A tryptophan in a loop was the most distinctive residue of this site on a bacterial DUF3833 domain-containing protein, and a 63-residue minibinder was modelled around it. All structures and binding effects described here were inferred by computation, and none was measured.

Target sequence: MNRLKNLILLGAVMVLSACTSPSLSHYDNTTPTLDIKEYFDGPIQAWGVVQDWRGNVTRKFDIEMVGSWDGDTGTLEEDFVYDNGKTQRRVWNITKISDKDYEGTASDIKGKARGQTNGNAVQWQYQMNLEVDGKTYLVTFDDWMFAMKDGVLINRSYIKKFGITVAELTIFMKKK

Starting binder sequence: MTREEALEKAKEAMIEFLQRQGAPDFTEESLEKYSDEYILDFAASINIAMPEEAKLFAKYANQ

Predicted complex (target, then binder):
């Protein structure tokens, strides 16, 4: 009862926020063309920030990434170093489903990630259970990646709860 | 920090967040419909980018 009532109230707020969501079709014919299998092959260096919902940077990190592919199946190894000294390793298992469609899994992801490409853009979306003091909070990551010149890729992640953005990541990537 | 202090901070966070999301009429009176535990959980979930603050709210949402 209380949970359904609360979902309805949050749904009203979520509708207001959701009207501003970006669309992948906007990037028709944009260049340089971004393909996940092509870009995430070999070593990549990245740097990122996390912003809270007030817009303040609350975390900085860097990532050493290595992608490798066997046909349409690949792995992307990610080694994070955070500005508080903590480290994290993630391994994506990625499958190219079609020319523009990808799926992926990782140990910290709920279910499968779904990826789509168009022009210079990629949308990569997944759910993650975040543990905070022994309690689990399910969030959605809505990652938008844009190819730039010279092997540079800009990633803008929107972390959502109830369809509302609660945090943002900005990640600059460069192929080594 | 006491539970009551954490709850007051959680209320402030929830009000500010929702006002920024386009609900300017959301006030402390609006919170009367929600349990303390719900308010603390909401505040934890919107503060995932501020893990020390989120931990405080999550701690008291279980108590």
């Amino acid at each position: 009862m209380n949970r359904l009532k609360n979902l309805i109230l949050l749904g009203a707020v979520m509708v207001l926020s959701a009207c501003t969501s970006p669309s992948l079709s906007h990037y028709d014919n944009t260049t340089p063309t971004l393909d996940i299998k092509e870009y995430f092959d070999g070593p990549i260096q990245a740097w990122g920030v996390v912003q809270d919902w007030r817009g303040n940077v609350t975390r900085k990190f860097d990532i050493e990434m290595v992608g490798s592919w066997d046909g349409d199946t690949g792995t992307l190894e990610e080694d994070f170093v955070y500005d508080n000294g903590k480290t994290q390793r993630r391994v994506w298992n990625i499958t190219k489903i079609s020319d523009k469609d990808y799926e992926g899994t990782a140990s910290d992801i709920k279910g499968k990630a779904r990826g789509q490409t168009n022009g210079n853009a990629v949308q990569w979306q997944y759910q993650m259970n975040l543990e905070v003091d022994g309690k689990t909070y399910l969030v959605t990551f809505d990652d938008w990646m844009f190819a730039m010149k010279d092997g540079v890729l800009i990633n803008r992640s929107y972390i959502k709860k109830f369809g509302i953005t609660v945090a943002e990541l900005t990640i600059f990537m460069k192929k080594k | 920090m006491t539970r009551e202090e954490a709850l007051e901070k959680a209320k402030e966070a929830m009000i500010e967040f929702l006002q920024r999301q386009g609900a300017p009429d959301f006030t402390e009176e609006s919170l009367e419909k929600y349990s303390d535990e719900y308010i603390l959980d909401f505040a934890a979930s919107i503060n995932i980018a501020m893990p020390e603050e989120a931990k405080l709210f999550a701690k008291y949402a279980n108590q």

That tryptophan, target W53, met binder E16, F17 and R20 from helix 1, I46 from helix 3 and N47 from the following loop. Binder E16 also formed a salt bridge with target R54. Further along the loop, binder I48 lay against the hydrophobic strand residues L130, I159 and V166 of the target, and binder A49 made a backbone hydrogen bond to target T58. Binder helices 3 and 4 flanked target V132, K135 and Y137. This binder was the first baseline, meaning the best design so far, on which each new design was built.

Carrying Y38L+I48L+A61W, the binder was predicted to bind less well than the baseline. Binder L38 still touched target N6, and W61 leaned on target K135. In the loop, binder L48 kept target L130 but traded I159 and V166 for Y137. The pose shifted, and binder D41 lost its hydrogen bond to target Y137. Leucine is as hydrophobic as isoleucine but branches differently, so shape may have mattered, although any of the three changes could have moved the binder.

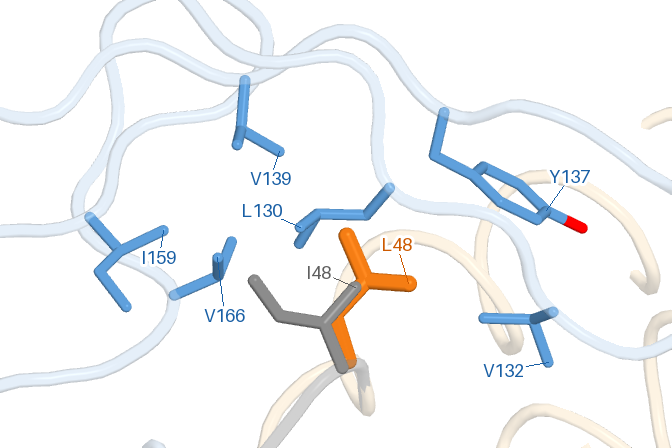
I48L near target L130, Y137, I159 and V166, with the old side chain gray, the new one orange and target residues blue. Only one of the repeated predictions is pictured each time, with dashes for its possible hydrogen bonds; the description keeps to bonds found in a majority of the models.

The F17T+R20E+A58P variant was, by prediction, a far weaker binder than the baseline. No reliable pose emerged. Binder F17 had bridged target W53, I164 and V166, which a small threonine could hardly do, and R20 had lain along target W53 and R54. Proline at binder position 58 could also have disrupted helix 4. Each change was a plausible cause.

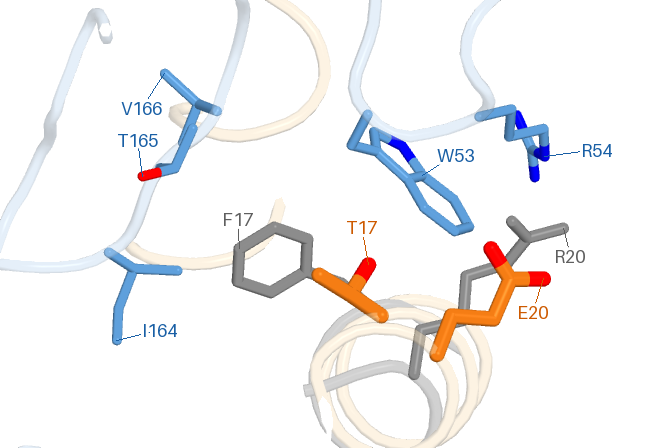
F17T and R20E beside target W53, R54, I164 and V166.

The computed effect of Y38L+K55Y on binding was detrimental. Binder L38 in helix 3 still met target N6, and Y55 in helix 4 met target V132 and D133, as the lysine had. Removing a positive charge near that aspartate may have cost some attraction. Binder I48 also came away from target V166.

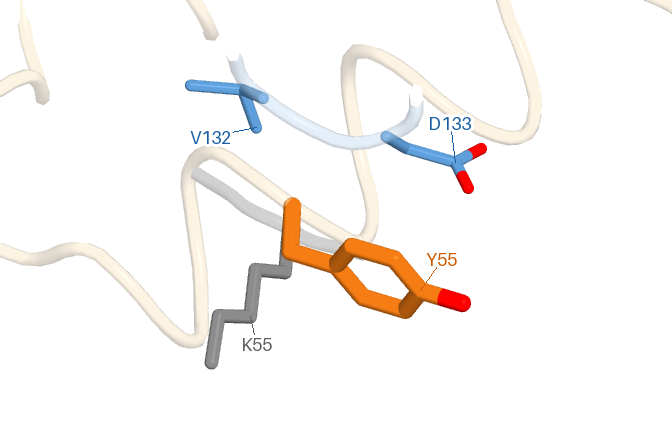
K55Y next to target V132 and D133.

K33E+Y38E+N47S, placed in the baseline, shifted predicted binding favorably. Binder position 33, in a loop and previously without a steady partner, made a backbone hydrogen bond to target R3. Binder E38 exchanged the tyrosine's contact with target N6 for a salt bridge to R3. Binder S47 gave up the asparagine's hydrogen bond to target W53, while I48 gained target A167. Acidic side chains probably suited the target's basic amino end, though no change was tested alone. All three were carried forward as the new baseline.

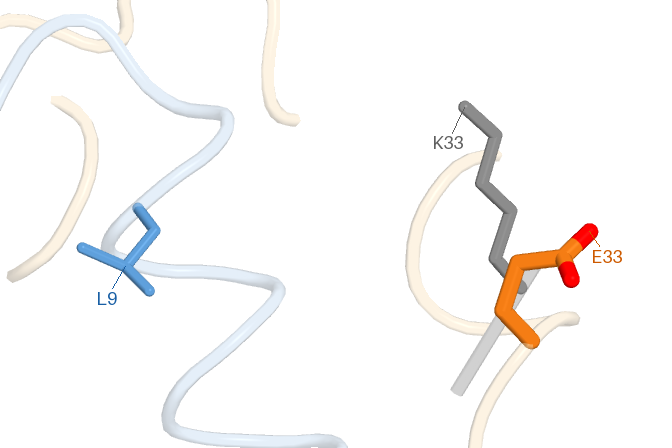
K33E, shown with target L9.

With S45F+A49P+A58L, the binder was predicted to be greatly impaired. Binder F45 added target V166 to its contacts, P49 added V166 and A167, and L58 moved from target Y137 to K135. Meanwhile, binder F17 lost target V166, and D41 lost both its salt bridge to target K135 and its hydrogen bond to Y137. The bulkier residues appeared to gain packing by displacing better interactions.

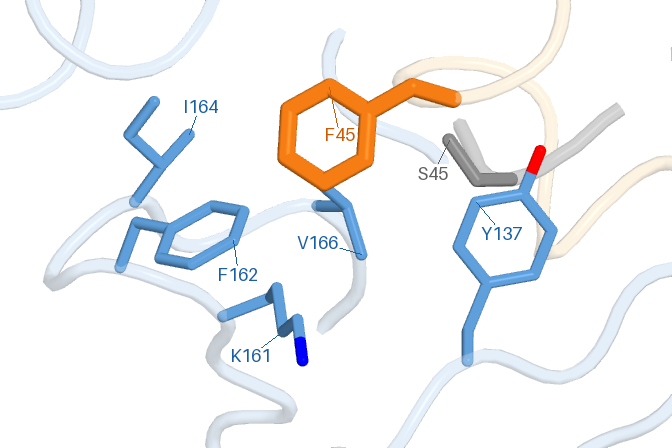
S45F among target Y137, K161 and V166.

Built from the baseline, the E16K+F17M+Y34L variant was the weaker binder in the model. Binder K16 stayed on target W53 but lost the salt bridge to R54, whose charge it now shared. Binder M17 kept target W53 and I164 without reaching V166, and L34 touched target N6 instead of L7. New polar bonds from binder R20, Q21 and E53 apparently did not compensate.

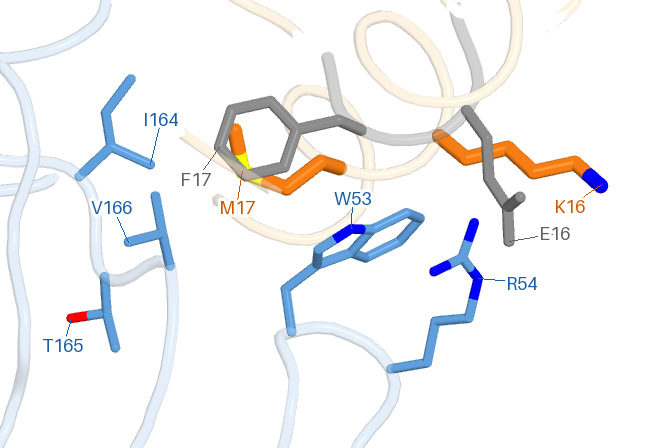
F17M and E16K facing target W53, R54, I164 and V166.

The predicted effect of E37D+P51M was strongly detrimental. Binder position 37 in helix 3 had no steady target contact in either form, and M51 only grazed target R59, as the proline had. The contacts did little to explain this. Proline at the start of helix 4 may have stiffened the end of the binding loop.

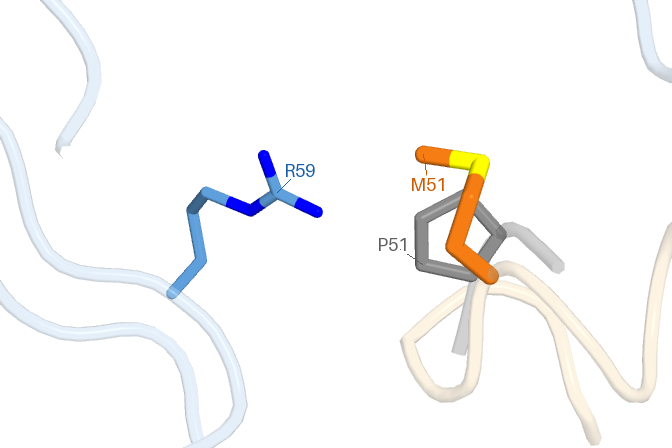
P51M near target R59.

Introducing P51A+K55R shifted modelled binding sharply for the worse. Binder A51 had no steady partner. Binder K55 had only brushed target V132 and D133 in this baseline, and the arginine came close to target K86. Repulsion between those positive charges could have added to the cost of removing the proline.

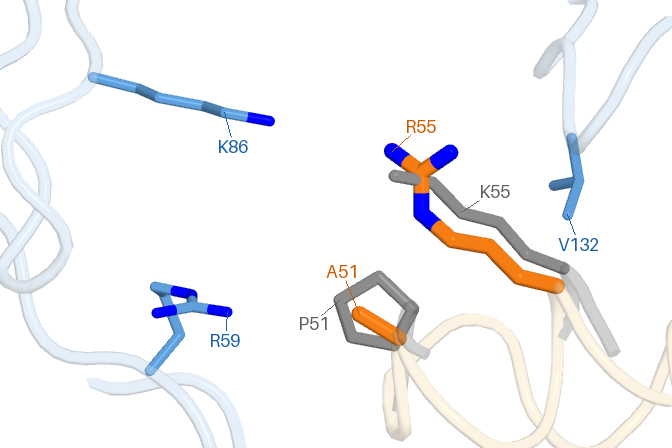
K55R and P51A with target R59, K86 and V132.

Carrying I48H+A49K+A54E, the binder was expected to bind far less well than the baseline. The model could not place it with confidence. Binder I48 had sat among target L130, I159, V166 and A167, an unpromising setting for a polar histidine. Lysine may have been too large where binder A49 approached target D52 and T58, and E54 put a charge in helix 4 near hydrophobic target V132.

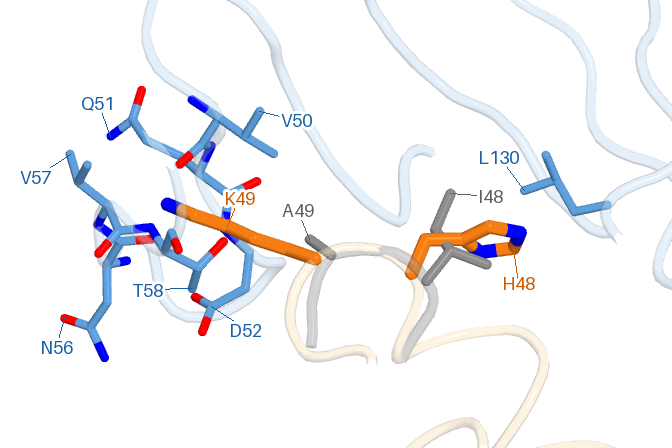
I48H and A49K laid onto the earlier design's pose, near target V50, D52, T58 and L130.

The E16Y+D41I variant came out as a much weaker predicted binder. Binder Y16 touched target W53 but no longer paired with R54. Binder I41 made no steady contact, whereas the aspartate had bonded to target K135 and Y137. Binder I46 also lost its backbone hydrogen bond to target W53. Both carboxylates had polar partners, which likely made uncharged, more hydrophobic substitutes a poor fit.

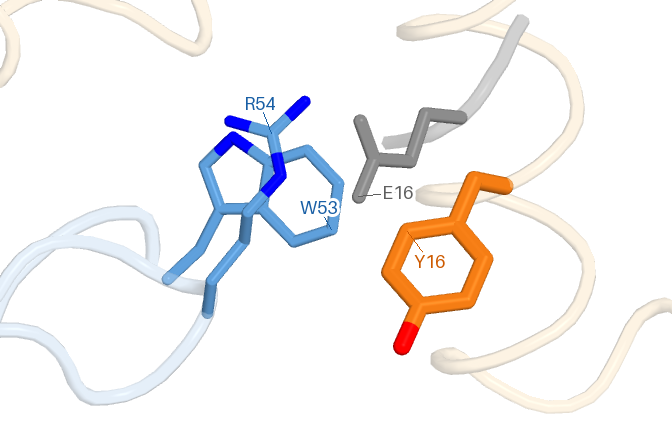
E16Y beside target W53 and R54.

The effect of G22Y+Y34V on computed binding was about neutral. Binder Y22, in the loop after helix 1, hydrogen-bonded to the backbone of target L7 and G11 and nestled against I8, G11, A12 and I164. Binder V34 touched target L4 instead of L7. The added contacts brought no net gain, unless the two changes offset each other, and the baseline stayed.

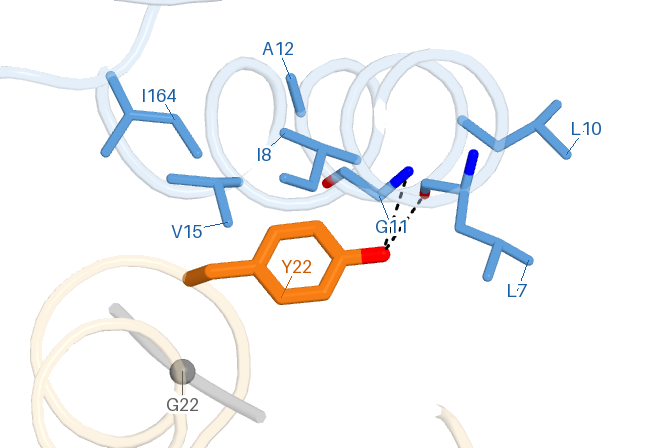
G22Y among target L7, I8, G11, A12 and I164.

Y34N+P51N, when placed in the baseline, moved predicted binding unfavorably. Binder N34 lost touch with the target. Binder N51 formed hydrogen bonds to target R59 and the T58 backbone, but I48 slipped off target I159. Those bonds may have partly offset the loss of proline, since the decline was smaller than in the earlier designs that replaced it.

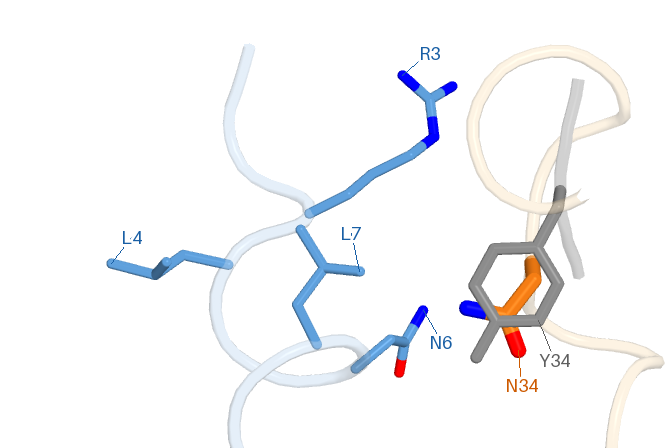
Y34N near target R3, L4, N6 and L7.

With A13T+F42Y, the binder was improved in predicted binding. Binder A13 in helix 1 had scarcely reached target W53, and the slightly larger threonine rested against it. In helix 3, binder Y42 retained the phenylalanine's aromatic contact with target F162. Binder I46 stopped packing against target W53 and I48 against A167, so those contacts seemed dispensable. Closer packing at position 13 was a plausible reason for the gain, but it was not isolated. Both changes joined the baseline.

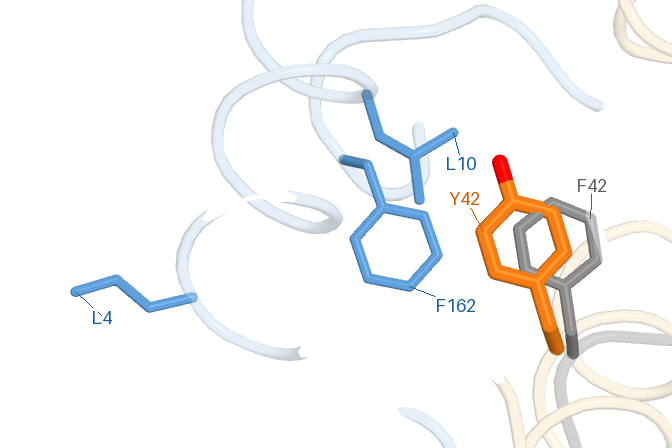
F42Y with target L4, L10 and F162.

The A49G+P51M variant of this baseline was modelled as a far weaker binder. Binder G49 kept the backbone hydrogen bond to target T58 but lost contact with D52, and M51 reached target V132. Adding glycine and removing proline both tend to loosen a backbone, which could have unsettled the loop holding binder I48.

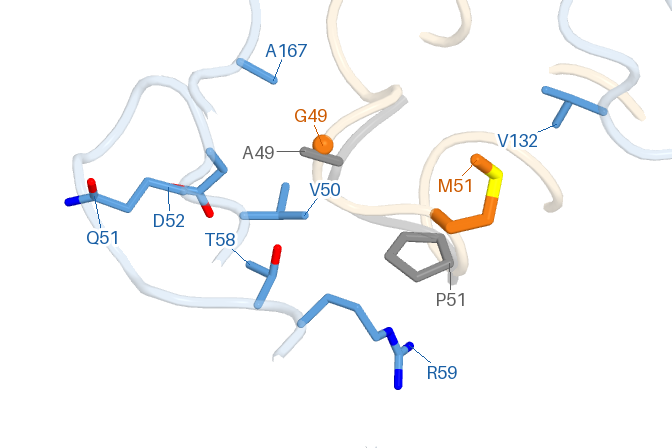
A49G and P51M near target D52, T58, R59 and V132.

The predicted effect of Y34F+I46V+A58F was heavily detrimental. Binder F34 touched target N6, and V46 preserved the isoleucine's contacts with target W53 and V166. Binder F58, however, met target K135 in place of V132 and Y137. Binder Y42, A44 and I48 lost target F162, Y137 and L130, respectively. As with leucine earlier, a large residue at position 58 may have wedged the surfaces apart.

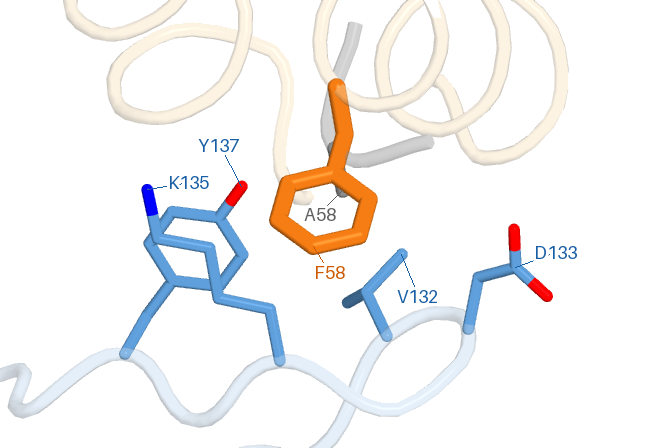
A58F beside target V132, K135 and Y137.

Placed in the baseline, A23W+M50F shifted computed binding steeply downward. Binder loop position 23 found no steady partner as either alanine or tryptophan. Binder M50 had stretched across target D52, W53 and R54, whereas F50 touched only T58. A flexible methionine probably followed the target loop better than a rigid ring, although the tryptophan could have affected the binder's fold.

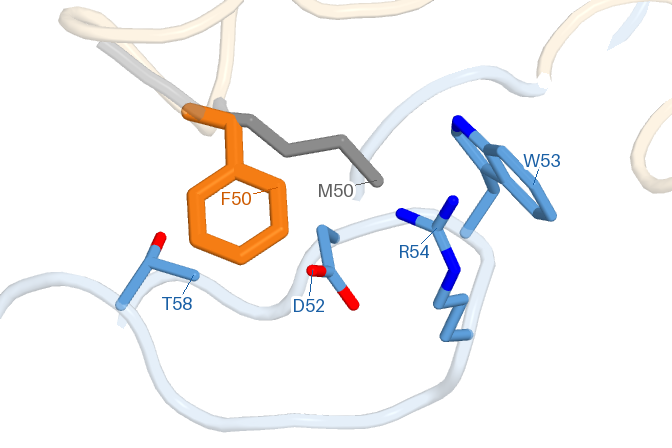
M50F with target D52, W53, R54 and T58.

Carrying Q21N+P51M, the binder was predicted to be severely impaired. No dependable pose was found. Binder Q21 in helix 1 had rested on target I164, which the shorter asparagine might not reach. P51M had already appeared in two much weaker designs, so the shortening could not be blamed alone.

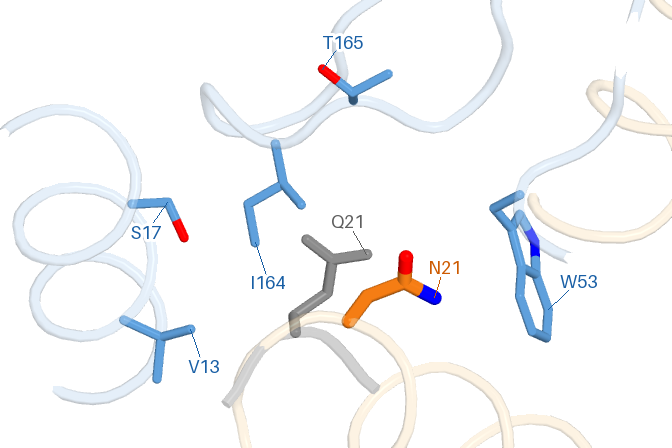
Q21N laid onto the earlier design's pose, near target W53, I164 and T165.

The best design overall combined A13T+K33E+Y38E+F42Y+N47S. It was predicted to bind far better than the starting binder, with a confidently modelled interface.

Final binder sequence: MTREEALEKAKETMIEFLQRQGAPDFTEESLEEYSDEEILDYAASISIAMPEEAKLFAKYANQ

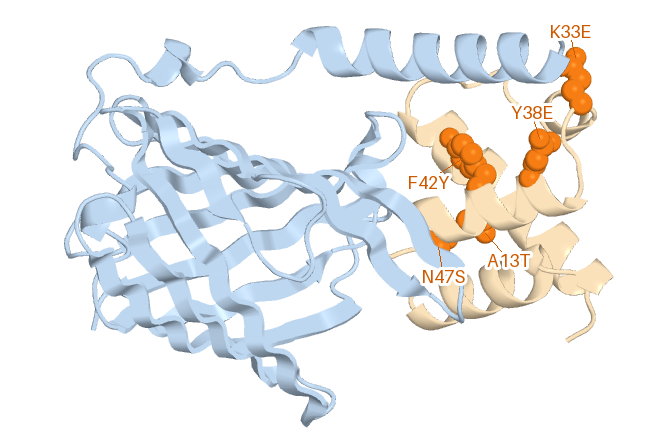
The whole final complex, with the target pale blue, the binder pale orange and the side chains that differ from the start as orange spheres.

Taken together, the predictions favored a binder that surrounded target W53, using T13, E16, F17, R20 and M50, plus a backbone hydrogen bond from I46. They favored a hydrophobic centre, with an aromatic ring at binder position 17 reaching target I164 and V166, and isoleucine at 48 against target L130, I159 and V166. Binder Q21 and Y42 extended this packing to target I164 and F162. Acidic side chains were preferred opposite the target's positive charges: binder E16 for R54, E38 for R3, and D41 for K135 and the neighboring Y137 hydroxyl.

The favored designs kept small residues at binder positions 44, 45 and 58 against target Y137, and alanine at 49, where the backbone bonded to target T58. They also kept binder P51, since every design replacing it fared worse despite its slight contact. Because changes always came in groups, these preferences remained inferences. The predictions argued against bulk at the close-fitting positions, a polar residue at 48, positive charge near target R54 or K86, and a looser binding loop, even when such changes brought new contacts.